# Antibody mutations against Serratia marcescens type II secretion system protein I

Target sequence: MRSLSAIEAKTVALWVADNQLTLLQLDPRPPTLAWHSGTTVMAGETWHWRYRGRETSDAGMRAIAIEVRRDPQDRNALVEMLTYRALP

Starting antibody Fv, numbered sequentially along each chain: VH: QVQLQQSGGGLVQPGGSMKIFCAASGFTFKNHIMDWVRQSPEKGLEWVAEIKTASRGSETYYAESVKGRFTITRDDSKSRMSLQMNSLRAEDTGIYYCSGDGDGLQYWGQGTTVTVSS VL: DIQLTQTPLSLPVSLGDQASISCRSSQSLEQTYGNSYLHWYLQKPGQSPKLLIYKASNRFSGVPDRFSGSGSGTDFTLKISSVEAEDLGVYFCSQSKRRLTFGGGTKLEIK

The predicted pose of the binder on its target:
């Protein structure tokens, strides 16, 4: 498959990020503060993501940061997203 | 007017330690990734260390040649960053520049000379 | 690490000449279609480097029109359409697709 346009690639990367964040919100255990990496195939391409938990000023809340890249060695993520979840 | 004012530096013996500083004005420091780049006749321009913004967790990254010996830090409330250099070696000799990173290294300090010599 | 090779090492010119400097990367510098993470800097004698061109072809603020950048993938060129005395110094390319690396420099000098 030929390369996606910049807009198309960013849109698919957003879907990958949103899907991963949804799965993380459903997991009863919040992510640790370490980076966790994986891949997702979507729109005929392999997308590389990594996420981690981050502490917030509210002890009852944890932030979840996710980055999505086409090349896992790229310095710049194509998409970065931040969301929050309550701690048990 | 954007300025990156550097301070510190000088002569130090191998195995010694030194801290160099970068003070920013004229732009919103907390919104910029900051880098240290050094220059020597033998190696030219060489990236040393990088610190991300607070919104990105202030992650730090180091060139392999300095990892474990150098520590980059930033203080957004004072618009300052620093580089702590330990276990210095002769090959660390050079002019050290702080730089504000965006699309390319957009802002550069005046340079601080670090000389590691017996 | 991505290596950047600049040619020539030294470029003697007369004022008003066109100058052309090449930078070749060991790997493609495209991250997304149409973007190349290749940048050009000028270091004038006794000064720190200053950004001229970012992402292969975009002039940074305050950079005169006589400077233009081109290229994609692995091969990039900086052109100066009419060299002025203030253009003397060493030109560096750099890449930001991976950990930052720099070319070895090209010295522009008036003969």
């Amino acid at each position: 498959m030929r390369s996606l346009s910049a807009i198309e690639a960013k849109t698919v990367a957003l879907w990958v990020a949103d899907n991963q964040l949804t799965l993380l919100q459903l997991d009863p255990r919040p992510p640790t503060l370490a980076w966790h990496s994986g891949t997702t195939v979507m729109a005929g391409e392999t997308w590389h993501w990594r996420y981690r938990g981050r502490e917030t000023s509210d002890a009852g809340m944890r932030a979840i940061a996710i980055e999505v890249r086409r090349d896992p060695q790229d310095r710049n993520a194509l998409v970065e997203m931040l969301t929050y979840r309550a701690l048990p | 007017q954007v300025q990156l004012q550097q301070s510190g530096g000088g002569l130090v013996q191998p195995g010694g330690s030194m801290k160099i500083f970068c003070a920013a004005s004229g732009f919103t420091f907390k919104n910029h990734i900051m880098d240290w780049v050094r220059q020597s006749p033998e190696k030219g321009l060489e990236w040393v260390a990088e610190i991300k913004t607070a919104s990105r967790g202030s992650e730090t990254y180091y060139a392999e040649s300095v990892k474990g010996r150098f520590t980059i830090t930033r203080d957004d409330s004072k618009s300052r960053m620093s580089l702590q250099m330990n276990s210095l070696r002769a090959e660390d000799t050079g002019i050290y520049y702080c730089s504000g990173d965006g699309d390319g290294l957009q802002y550069w300090g005046q340079g601080t000379t670090v000389t590691v010599s017996s | 690490d991505i290596q950047l090779t600049q040619t020539p090492l030294s470029l003697p010119v007369s004022l008003g000449d066109q100058a052309s400097i090449s930078c070749r990367s060991s790997q493609s510098l495209e991250q997304t279609y149409g973007n190349s993470y290749l940048h050009w800097y000028l270091q004038k004698p006794g000064q720190s480097p200053k950004l001229l061109i970012y992402k292969a072809s975009n002039r940074f603020s305050g950079v005169p029109d006589r400077f233009s950048g081109s290229g994609s993938g692995t091969d990039f060129t900086l052109k100066i359409s009419s060299v002025e005395a203030e253009d003397l110094g060493v030109y560096f390319c750099s890449q930001s697709k991976r950990r930052l690396t720099f070319g070895g420099g090209t010295k522009l000098e008036i003969k």

All structures and outcomes here are computed, not measured, with each effect judged by comparing predicted interfaces.

## Step 1: heavy Glu50→Trp

Heavy Glu50→Trp, in CDR-H2, is predicted to impair binding. It trades a negative charge for a bulky aromatic ring, but neither version docks reliably, so contacts cannot explain the result. The starting design remains the reference, the best so far.

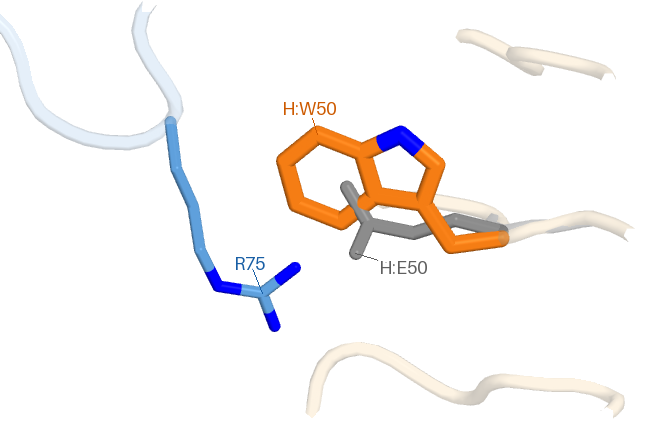
Heavy Glu50→Trp and target Arg75, with the old binder laid onto the new pose; old side chains are gray, new ones orange and target residues blue. Here and below, any dashes link polar atoms that lie close in one sampled model; the discussion ignores those that don't recur across predictions.

## Step 2: light Gln31→Leu

With light Gln31→Leu in CDR-L1, predicted binding is improved. A credible docked structure emerges, with leucine resting against the target's loop residue Asn76. A nonpolar side chain may be easier to bury here than glutamine's amide. This becomes the reference.

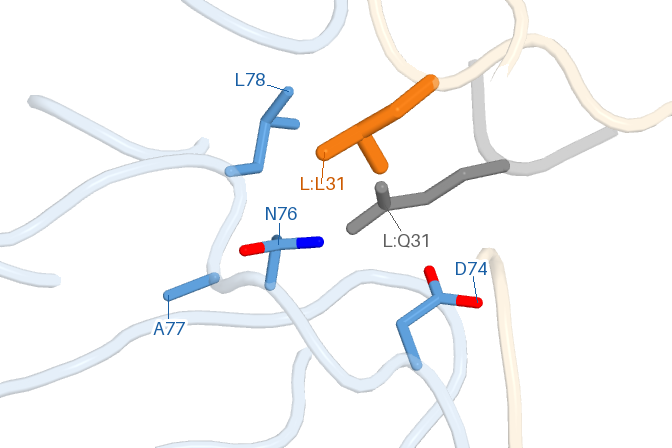
Light Gln31→Leu with target Asp74, Asn76, Ala77 and Leu78.

## Step 3: light Leu31→Tyr

Light Leu31→Tyr is expected to hurt. Leucine lay against target Asn76, whereas the tyrosine variant cannot be placed reliably. The larger, rigid ring may fit poorly, and leucine stays.

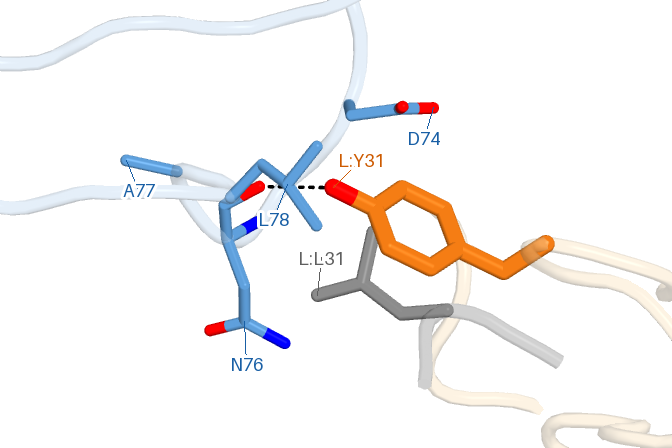
Light Leu31→Tyr with target Asp74, Asn76, Ala77 and Leu78.

## Step 4: heavy Glu59→Gly

The modelled interaction gets weaker with heavy Glu59→Gly. This CDR-H2 glutamate makes a hydrogen bond to target Trp35 and a salt bridge to target Arg50. Glycine has no side chain for either, which probably explains why docking becomes uncertain. Glutamate is kept.

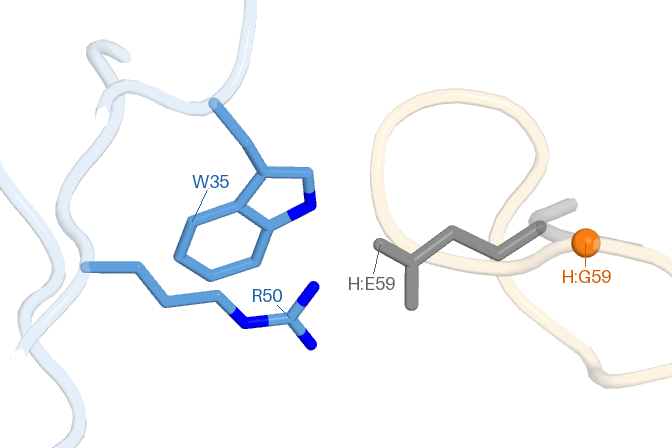
Heavy Glu59→Gly with target Trp35 and Arg50.

## Step 5: light Ser96→Pro

Light Ser96→Pro is predicted to be severely damaging. The serine in CDR-L3 sits against target Arg75, and no convincing complex forms with proline. Its ring restricts the backbone and may distort or crowd the loop. The mutation is dropped.

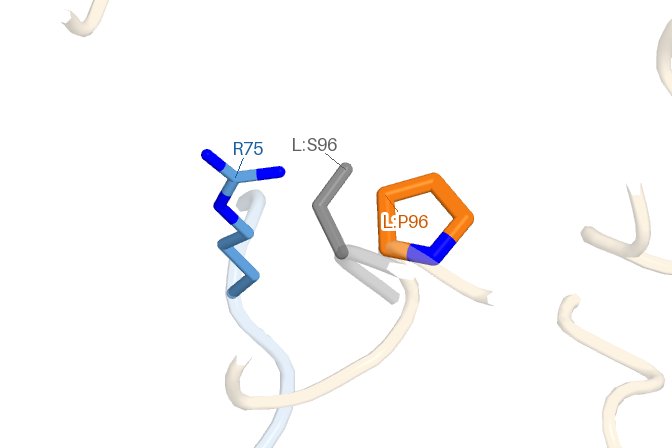
Light Ser96→Pro with target Arg75.

## Step 6: heavy Asp101→Ile

After heavy Asp101→Ile, predicted binding is sharply reduced. The CDR-H3 aspartate forms a salt bridge with target Arg75, which a hydrocarbon side chain cannot replace. The variant has no dependable placement, suggesting that this charge pair helps anchor the antibody. Aspartate stays.

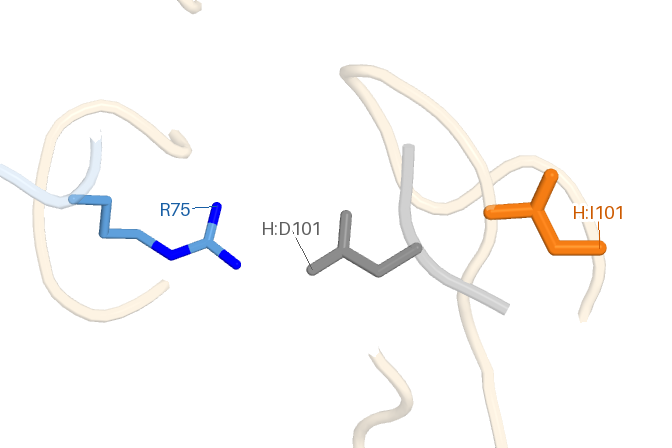
Heavy Asp101→Ile with target Arg75, the variant laid onto the earlier design's pose.

## Step 7: light Leu31→Pro and light Arg98→Lys

Together, light Leu31→Pro and light Arg98→Lys are predicted to impair binding. In the reference, light Leu31 meets target Asn76, while light Arg98 in CDR-L3 pairs with target Asp71 and both touches and hydrogen-bonds to target Gln73. The double mutant docks unreliably. Lysine conserves charge and proline is the more drastic change, but their effects cannot be separated. Neither is kept.

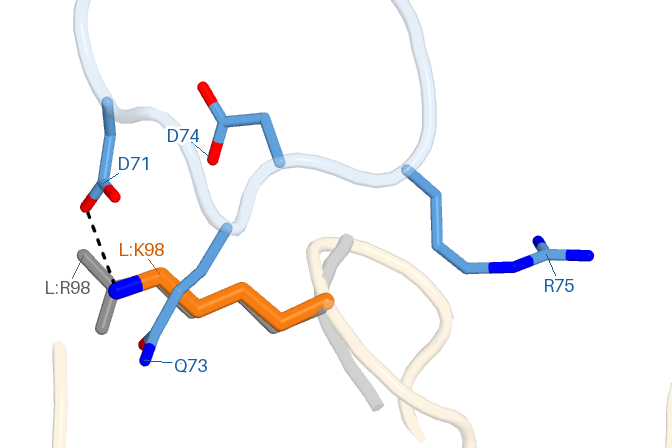
Light Arg98→Lys with target Asp71, Gln73, Asp74 and Arg75.

## Step 8: heavy Gly57→Ala

Heavy Gly57→Ala is predicted to be advantageous. Glycine only grazes target Arg52, while alanine also brushes target Trp35. Next door, heavy Arg56 gains a backbone hydrogen bond to that tryptophan. The methyl group may steady CDR-H2 in a useful shape while taking little room. This is the new reference.

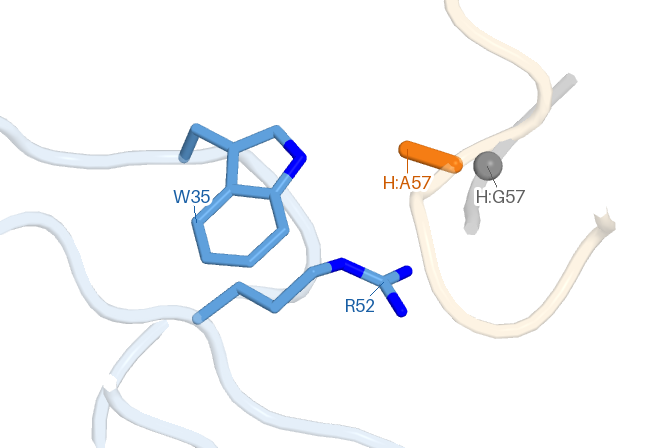
Heavy Gly57→Ala with target Trp35 and Arg52.

## Step 9: light Leu31→Thr

Light Leu31→Thr makes the modelled interaction much weaker. Leucine now lies against both Asn76 and Leu78 of the target, and with threonine the docking is no longer trustworthy. Shorter and more polar, threonine probably covers this patch poorly. Leucine is retained.

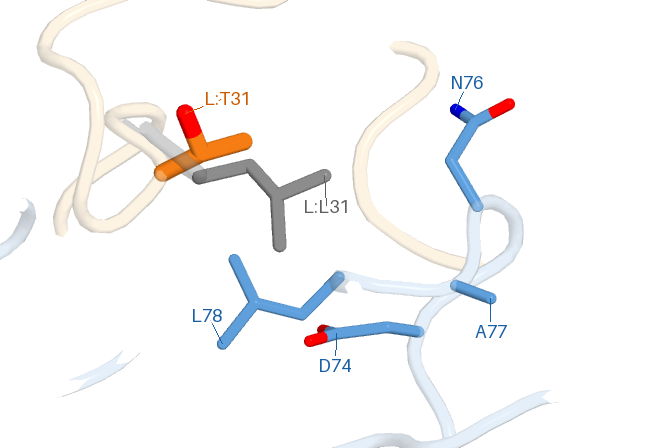
Light Leu31→Thr with target Asp74, Asn76, Ala77 and Leu78, the variant laid onto the earlier design's pose.

## Step 10: heavy Glu50→Gln

Heavy Glu50→Gln is expected to hurt badly. Glutamate forms a salt bridge with target Arg75, and the glutamine variant finds no reliable position. Since the two side chains have almost the same shape, the missing charge is the likely cause. The reference stands.

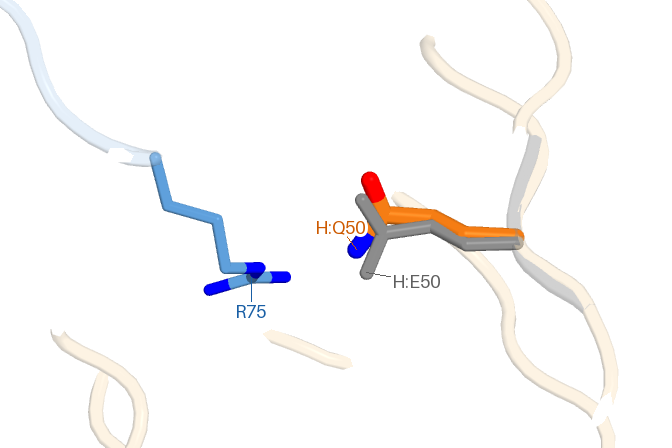
Heavy Glu50→Gln with target Arg75, the variant laid onto the earlier design's pose.

## Step 11: heavy Ala57→Tyr

Predicted binding is greatly reduced by heavy Ala57→Tyr. Where alanine only skimmed target Trp35 and Arg52, tyrosine presses against both, and also reaches target Arg54, with which it forms a hydrogen bond.

The cost appears elsewhere. Backbone hydrogen bonds vanish from heavy Ser55 to target Arg52 and from heavy Arg56 to target Trp35, and light Tyr37 loses contact with target Asn76. The ring seems to make its own contacts by displacing those of other residues. Alanine stays.

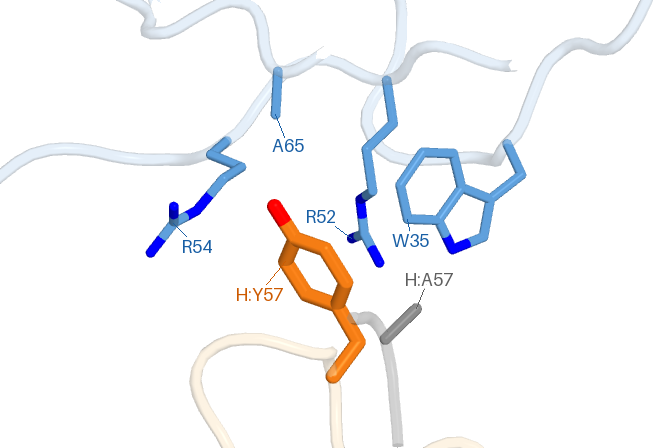
Heavy Ala57→Tyr with target Trp35, Arg52, Arg54 and Ala65.

## Step 12: light Ser96→Arg

Light Ser96→Arg is predicted to impair binding severely. Serine lightly touches target Arg75 and Asn76, while arginine leaves the complex poorly defined. Positive charge beside target Arg75 may repel it, and the proline result also suggests little freedom of shape here. Serine is kept.

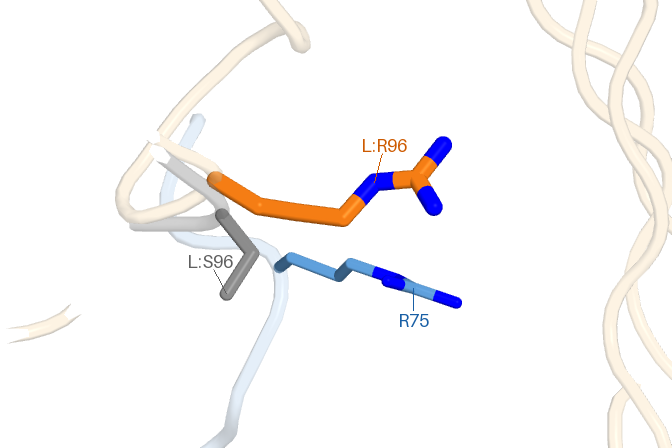
Light Ser96→Arg with target Arg75.

## Step 13: heavy Asp101→Glu

Heavy Asp101→Glu is predicted to be tolerated, with little change either way. Both acids form the salt bridge with target Arg75. Set beside the isoleucine result, this suggests that charge matters more than exact length. With no clear gain, the reference keeps aspartate.

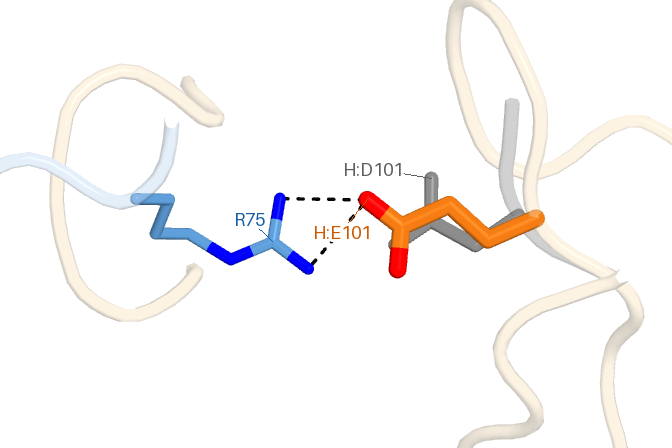
Heavy Asp101→Glu with target Arg75.

## Step 14: heavy Arg56→Lys and light Arg98→Lys

The modelled interaction gets stronger when heavy Arg56→Lys is combined with light Arg98→Lys. Heavy Lys56 preserves the salt bridges to target Glu67 and Glu80 and the backbone hydrogen bond to target Trp35, and now also lies against that tryptophan. Light Lys98 still pairs with target Asp71 and touches target Gln73, but loses the hydrogen bond to the latter.

The added packing may contribute, though neither mutation can be credited alone. Lysine's compatibility here also hints that proline was the problem in step 7. Both lysines enter the reference.

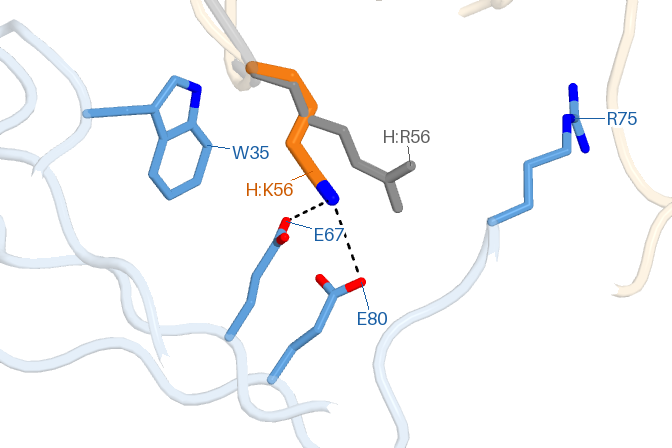
Heavy Arg56→Lys with target Trp35, Glu67, Arg75 and Glu80.

## Step 15: heavy Glu50→Gln

On the updated reference, heavy Glu50→Gln is again predicted to be highly damaging. The neutral amide cannot replace the salt bridge to target Arg75, and docking becomes uncertain once more. The repeat supports a need for negative charge, and glutamate remains.

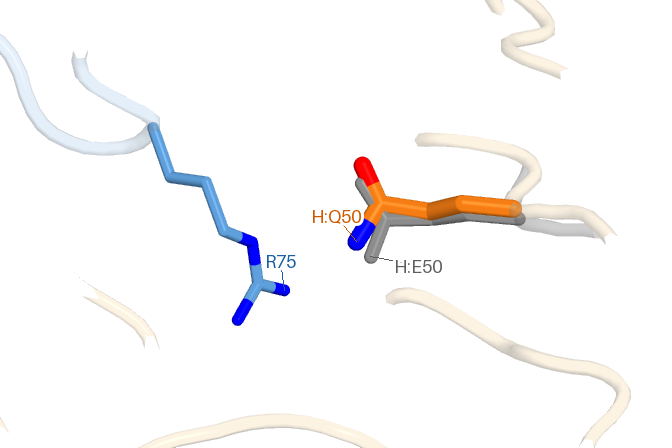
Heavy Glu50→Gln with target Arg75.

## Step 16: heavy Ile33→Thr and light Thr32→Ser

With heavy Ile33→Thr and light Thr32→Ser, predicted binding is essentially unchanged. Heavy position 33, in CDR-H1, only grazes target Arg75 before and after. Light position 32, in CDR-L1, keeps a faint contact with target Leu78 and adds one with Ala6 in a target helix. Heavy Asp35 gains a salt bridge to target Arg75, and the contacts do not explain why this brings no clear benefit. Neither mutation is adopted.

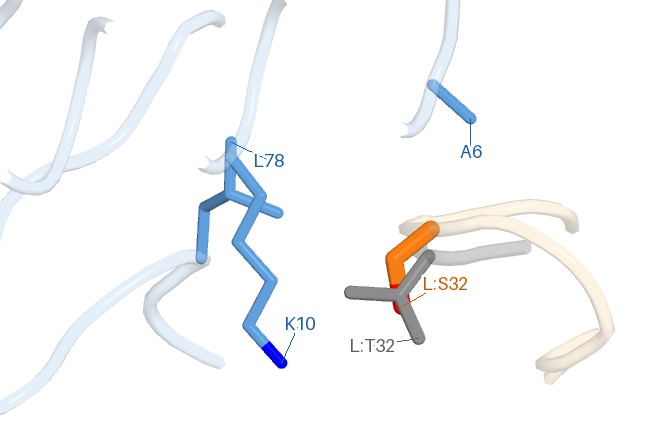
Light Thr32→Ser with target Ala6, Lys10 and Leu78.

## The final design

The best design is the reference from step 14, carrying light Gln31→Leu, heavy Gly57→Ala, heavy Arg56→Lys and light Arg98→Lys. Its predicted binding is greatly improved over the start, and its interface is modelled with confidence.

Final sequences: VH: QVQLQQSGGGLVQPGGSMKIFCAASGFTFKNHIMDWVRQSPEKGLEWVAEIKTASKASETYYAESVKGRFTITRDDSKSRMSLQMNSLRAEDTGIYYCSGDGDGLQYWGQGTTVTVSS VL: DIQLTQTPLSLPVSLGDQASISCRSSQSLELTYGNSYLHWYLQKPGQSPKLLIYKASNRFSGVPDRFSGSGSGTDFTLKISSVEAEDLGVYFCSQSKKRLTFGGGTKLEIK

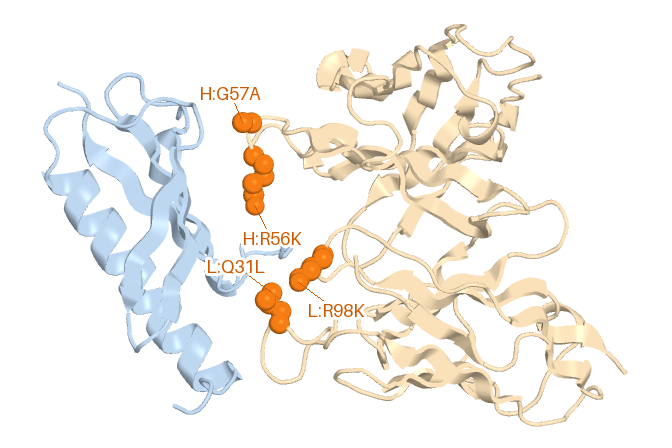
The final complex, with the target pale blue, the binder pale orange and side chains that differ from the start shown as orange spheres.

## What the predictions favor

Around target Arg75, the predictions favor acids: glutamate at heavy 50 and either aspartate or glutamate at heavy 101. Heavy Lys52 places a like charge nearby, but no step tests its effect.

Along the rest of that target loop, they favor positive side chains opposite the acids, with light Lys98 meeting target Asp71 and light Lys97 meeting target Asp74. The latter pairing, never varied, comes with a backbone hydrogen bond to target Arg75. Leucine is the preferred residue tried at light 31, covering target Asn76 and Leu78, while light Tyr37 also contacts Asn76.

At the target's strands and Trp35, the predictions favor an acid at heavy 59 for target Arg50 and a base at heavy 56 for target Glu67 and Glu80. A small alanine at heavy 57 leaves room for the backbone hydrogen bonds from heavy 55 and 56.

The changes expected to hurt are removing the acids at heavy 50, 59 or 101, putting proline or arginine at light 96, replacing light Leu31 with a polar or aromatic residue, and crowding heavy 57 with a large ring.